User: The target is a DUF1330 domain-containing protein.

Target sequence: MQVSRANVVAMAMSLCCLLWARPGQEEALIAYEDRVLALVAEHGGRVLQRARTDGSGDQPLEIQLLTFDSQEALDGYLGDPRRLALADERDRVVARTELMNVTLD

Starting minibinder: SEGEKLLKELIKFLKKLRREVKSPELKKSLAKYIKMREDHPDRLAKIMEIIGDYVAEEMKKVKTEDDAADFLEAVKAALREEMLKEM

Modelled complex:
Amino acid sequence: MQVSRANVVAMAMSLCCLLWARPGQEEALIAYEDRVLALVAEHGGRVLQRARTDGSGDQPLEIQLLTFDSQEALDGYLGDPRRLALADERDRVVARTELMNVTLD
Amino acid sequence: SEGEKLLKELIKFLKKLRREVKSPELKKSLAKYIKMREDHPDRLAKIMEIIGDYVAEEMKKVKTEDDAADFLEAVKAALREEMLKEM
């Protein structure tokens, strides 16, 4: 695995995050996400849209469109000690996450 | 814990690389990453339990300053991959 340093340009990246709550933890998931998503703007990111379903069937409870100014910005958010400190709460409330790179038109 | 031990070993190795490399830009990148990771909550140690063998294997490949740059990016990517699962 090799990384070229020549011509490296910070590239904006957009993500779609799907979240399923553990049974009975729907409100707690929403509150947890409120707390971690508040950190996104501090790292050169934006929460473009946050949508909620009724959670029926196999649907995720929450759908989030996020963007970050660069890979470095995303890395900063992911590694934020305040986010990592909430990991036990995440484990209690989030059953499943799916993440996709997306292109926004 | 094993993850805490592995994280401390990674940090020690990065500090060694920072001292040895000559590029001012690579020294700066290493220093920045070390500072970001010296505050290592329990979750980061747990991730190191998952990727520690990979990281140890990548450490063995570092012979040159270019290898040190490649190693830094490989560690960043491995941690990112695990953290993304926990978004």

Model: All structures here are computed models, and the binding outcomes are predictions drawn from them, not measurements.

User: Does the binder variant A69Q+R80H+M83Y retain, exceed or fall short of the binding of its parent, the starting design?

Model: It is predicted to fall far short. In the parent, R80 pairs with target Q71 and D75, M83 rests on target L78 and G79, and A69 makes no steady contact. The variant cannot be placed reliably, so no single edit takes the blame.

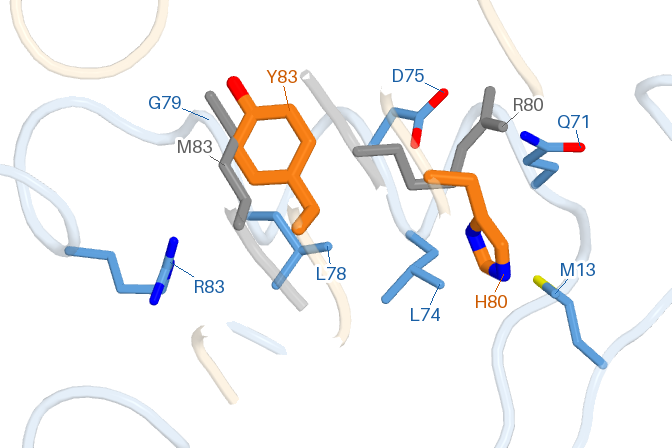
R80H+M83Y near target Q71, D75 and L78, with old side chains gray, new ones orange and target residues blue. Here and below, any dashes link polar atoms that lie close in one sampled model; the description keeps to bonds found in a majority of the models.

User: Would you expect P41V+A69T+D70T+L84D to destabilise the complex?

Model: Yes, likely severely. No dependable binding mode emerges. The parent's P41 touches target L84, and its own L84 meets target L78 and L99, a greasy patch that may disfavor aspartate.

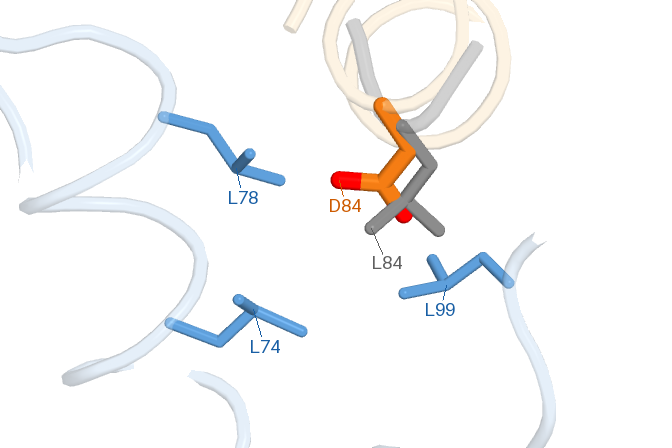
L84D laid onto the parent's pose, beside target L74, L78 and L99.

User: I need a binder at least as good as the parent. Does H40F+R43Y+L44F+E86K clear that bar?

Model: Yes, it is predicted to surpass it, and becomes the parent. Where H40 and L44 had no steady contact, F40 covers target P81, L84 and A85, and F44 reaches target L84. Y43 lies against target L84 and A87, giving up arginine's hydrogen bond to target A87 and salt bridge to target D91. K86 keeps the glutamate's contacts. Aromatic packing plausibly outweighs the losses, which include binder K32's salt bridge to target E72.

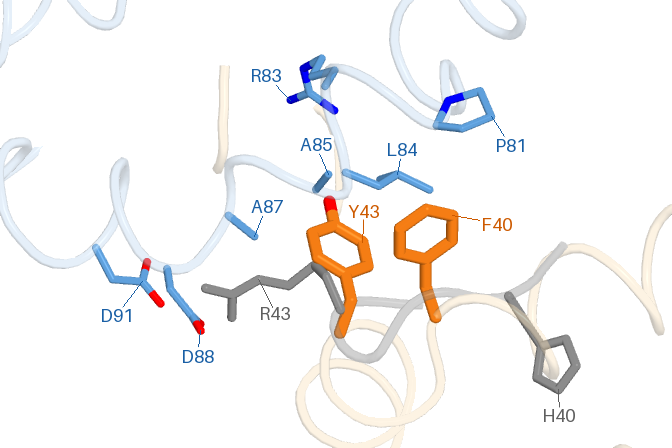
R43Y+H40F beside target P81, L84, A85 and A87.

User: Does E2I+F13A+Y33I retain, exceed or fall short of the parent's binding?

Model: It exceeds it in the predictions and is carried forward. None of these positions steadily touches the target, and binder F44 loses its contact with target L84, so the contacts don't explain the gain.

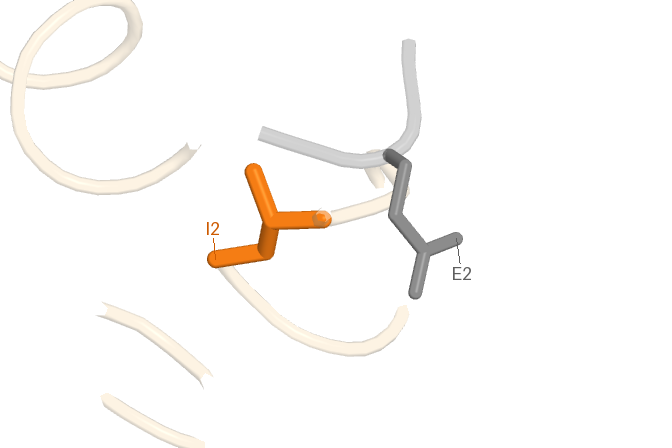
E2I, with the old binder laid onto the new pose and no target residue nearby.

User: Would Y54Q+E58L+E73K+A74S destabilise the complex?

Model: No, stability likely stays about the same, and the parent is kept. These sites in binder helices 3 and 4 form no lasting target contact before or after.

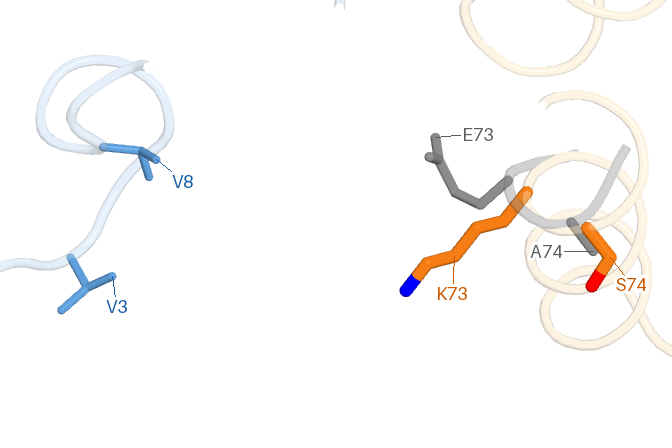
E73K+A74S with target V3 and V8.

User: Is S29A+I50V+D66E+V75L at least as good as the parent?

Model: Yes, it is predicted to be better, and replaces it. Neither the old nor the new residues engage the target steadily, leaving the cause unclear.

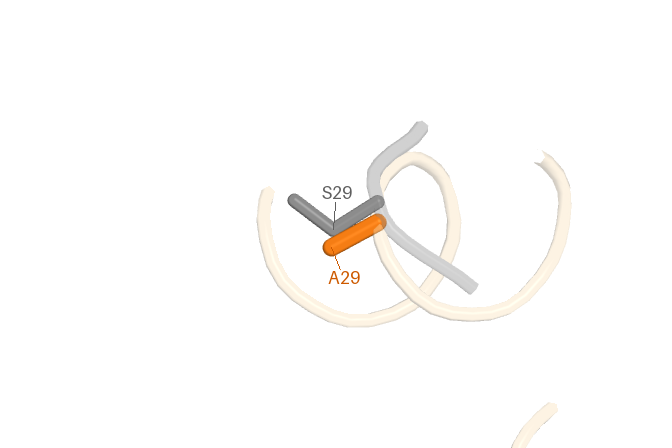
S29A, with no target residue close enough to draw.

User: How does M36Y+F40W+L84Y compare with the parent's binding?

Model: It is predicted to fall far short, with no reliable placement. In the parent, M36 and F40 meet target L84, while binder L84 nestles against target L74, L78 and L99. Every edit adds bulk, which may overcrowd these patches.

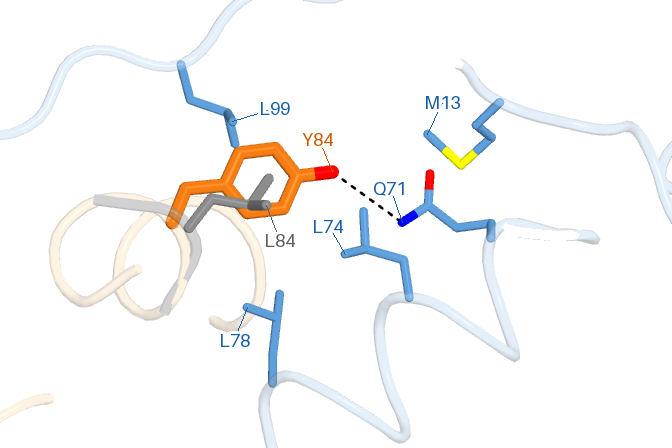
L84Y near target L74, L78 and L99.

User: Would you expect K32R to destabilise the complex?

Model: No, stability is likely much the same, so the parent stays. The edit preserves a positive charge in binder helix 2, where neither side chain has a steady target partner.

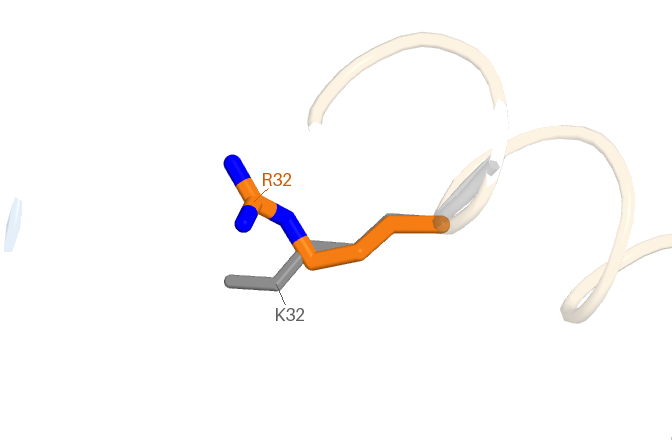
K32R, with no target residue in range.

User: Does Y54F clear the bar set by the parent?

Model: Yes, it is predicted to match it, but is not adopted. Like glutamine earlier, neither ring holds a target contact at this helix 3 site, so the hydroxyl seems dispensable.

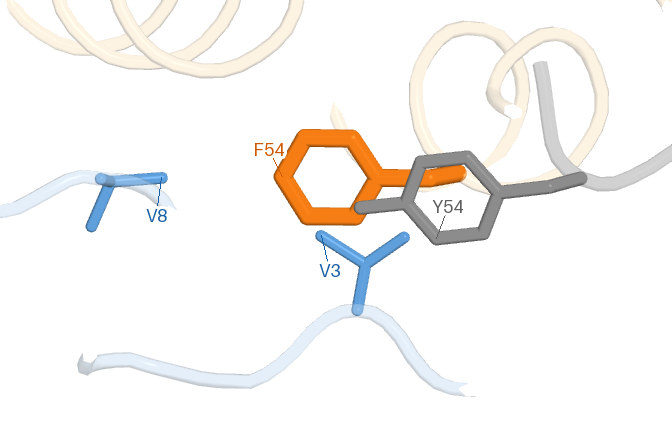
Y54F with target V3 and V8.

User: Determine whether Y43V+R80Y+K85N retains the parent's binding.

Model: Its predicted binding falls far short. V43 only grazes target L84 and A87, which tyrosine covered. Y80 keeps the hydrogen bond to target Q71 and adds packing on target L74 and L78, but loses the salt bridge to target D75. Backbone hydrogen bonds from binder position 85 to target R90 and binder M87 to target T97 also go. Any of these losses could matter.

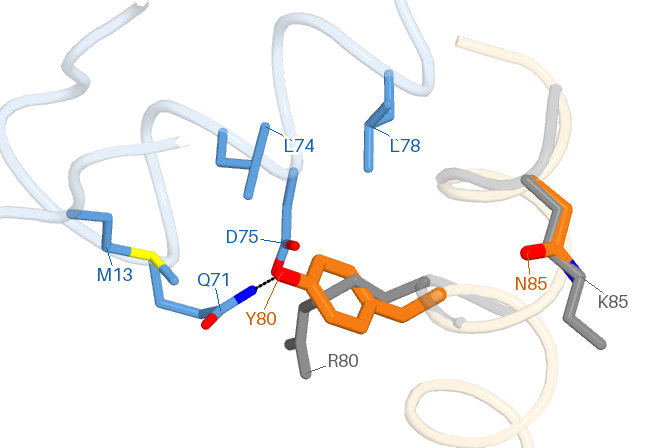
R80Y+K85N, with target Q71, L74, D75 and L78.

User: Would M36F+F40S+M83L+K86R destabilise the complex?

Model: Yes, it is likely destabilised. F36 and L83 preserve their predecessors' packing, but the small S40 loses target P81 and A85. R86 trades packing on target R90 for a backbone hydrogen bond to target R83, and binder R80 loses its hydrogen bond to target Q71. Reduced packing may contribute.

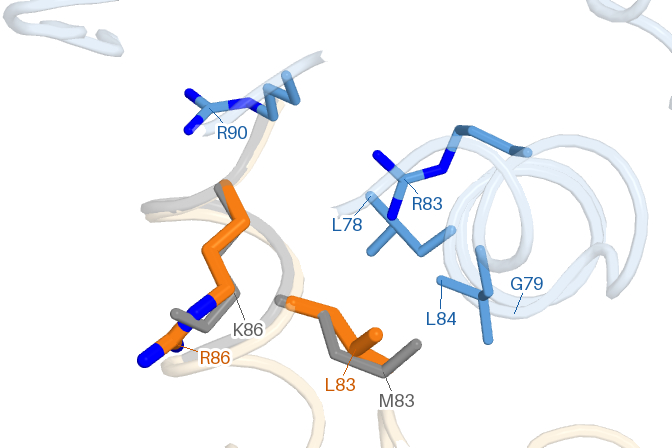
K86R+M83L near target L78, R83 and R90.

User: I need to at least match the parent. Does Y43R+K46R+L84K+M87A manage that?

Model: No, it is predicted to fall far short, and its pose is uncertain. The parent's Y43 covers target L84 and A87, and its K46 forms a salt bridge with target D91. Binder L84 and M87 share target L78 and L99, so removing both hydrophobic side chains may be especially costly.

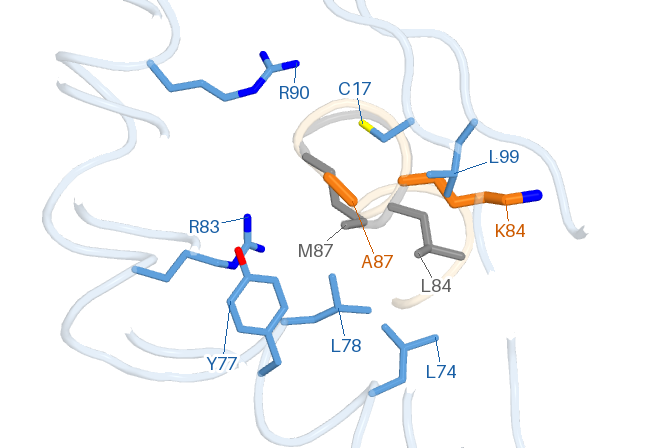
M87A+L84K laid onto the parent's pose, near target L78, R90 and L99.

User: Does R37L retain, exceed or fall short of the parent's binding?

Model: It exceeds it in the model and becomes the parent. This helix 2 position has no steady target contact either way, but binder F44 regains target L84. Leucine may help indirectly by settling the binder's own packing.

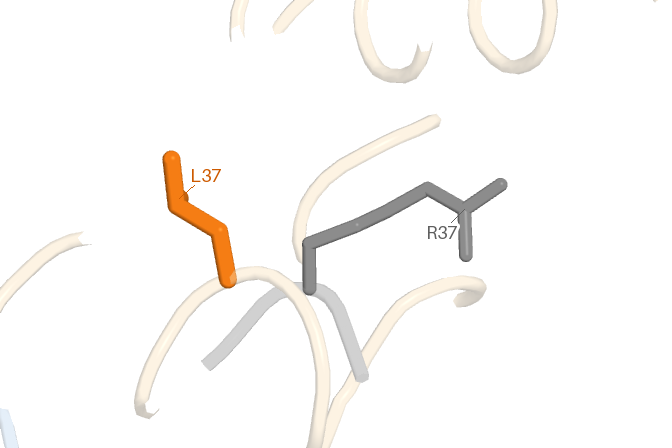
R37L, with no target residue nearby.

User: Would you expect M36R+F40I+R80V+L84H to destabilise the complex?

Model: Yes, likely by a large margin. The binder shifts, with positions 36 and 40 leaving target L84 for target D75. V80 loses arginine's links to target Q71 and D75, and H84 keeps target L99 but not L74 or L78. A new salt bridge from binder R36 to target D75 apparently cannot compensate.

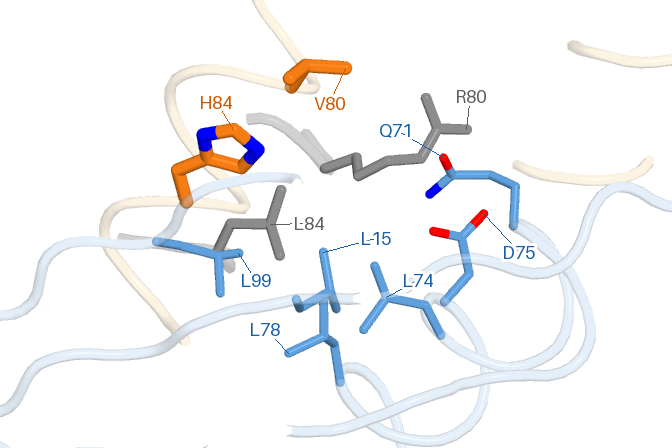
L84H+R80V near target Q71, D75, L78 and L99.

User: Is Y43E+R80E+L84D+K86R at least as good as the parent?

Model: No, it is predicted to be far worse. E43 sits near target D91, and E80 faces target D75, formerly arginine's partner, which suggests charge repulsion. Of leucine's contacts, D84 keeps only target L99, while binder M87 loses its backbone hydrogen bonds to target R90 and T97.

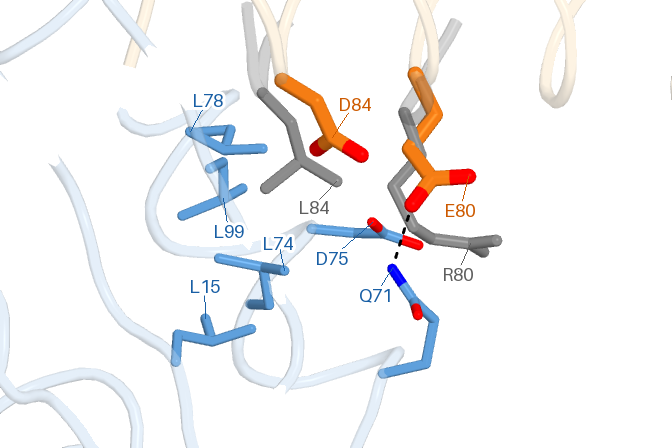
L84D+R80E near target D75, L78 and L99.

User: How does F40S+L75A+M83L+L84K compare with the parent's binding?

Model: It is predicted to roughly retain it, and the parent stays. S40 loses target P81 and A85, and K84 loses target L74 and L78. However, L83 adds target L84, binder D39 reaches target P81, and binder K86 forms a salt bridge with target D91, though close to the like-charged target R90. A75 makes no steady contact. The gains may offset the losses.

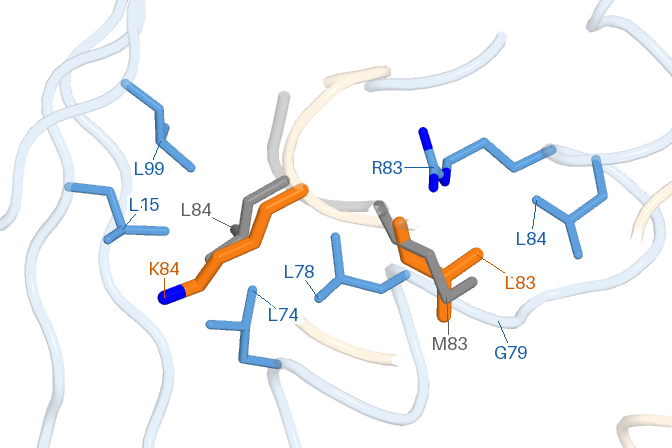
L84K+M83L near target L78, L84 and L99.

User: Would M83E destabilise the complex?

Model: Yes, it is likely destabilised. Glutamate still touches target L78 and gains a salt bridge to target R83, but binder M87 loses its backbone hydrogen bond to target T97. Placing a charge against leucine may cost more than the ion pair returns.

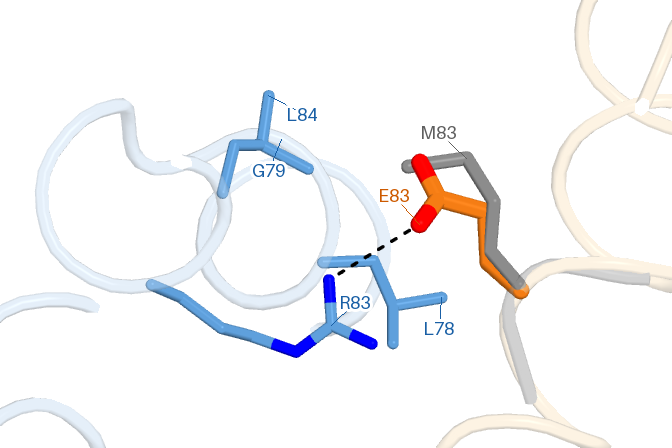
M83E beside target L78 and R83.

User: Which design is best overall?

Model: The parent from the R37L trial, predicted to be far better than the start, with a confidently modelled interface. It carries H40F+R43Y+L44F+E86K, E2I+F13A+Y33I, S29A+I50V+D66E+V75L and R37L.

Final sequence: SIGEKLLKELIKALKKLRREVKSPELKKALAKIIKMLEDFPDYFAKIMEVIGDYVAEEMKKVKTEEDAADFLEALKAALREEMLKKM

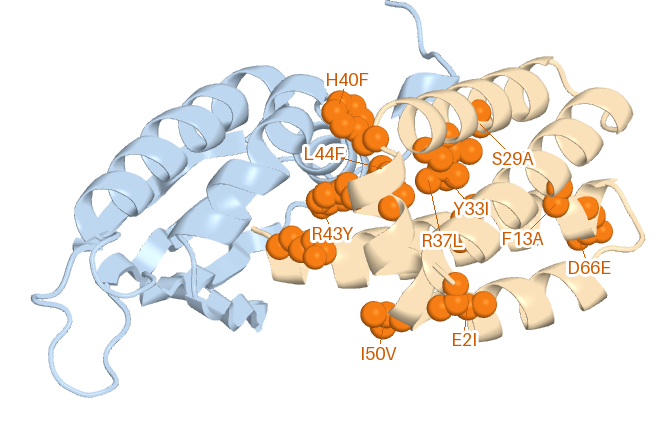
The final complex, with the target pale blue, the binder pale orange and side chains that differ from the start as orange spheres.

User: What does this target want from a binder?

Model: The predictions favor hydrophobic packing bordered by complementary charges. Binder M36 and the aromatic F40, Y43 and F44 cover the patch around target L84, while binder M83, L84 and M87 cover target L74, L78 and L99. Positive side chains at binder 46 and 80 pair with target D91 and D75, and the backbone of binder residues 85 to 87 bonds to target R90 and T97.

They disfavor glutamate at binder 83 and, judging only from combined edits, acids at 43, 80 and 84, loss of R80, or added bulk across 36, 40 and 84. Binder F40 and L84 are not indispensable, since serine and lysine are tolerated there in one combination, but an aromatic ring at 40 and leucine at 84 remain the best-supported choices.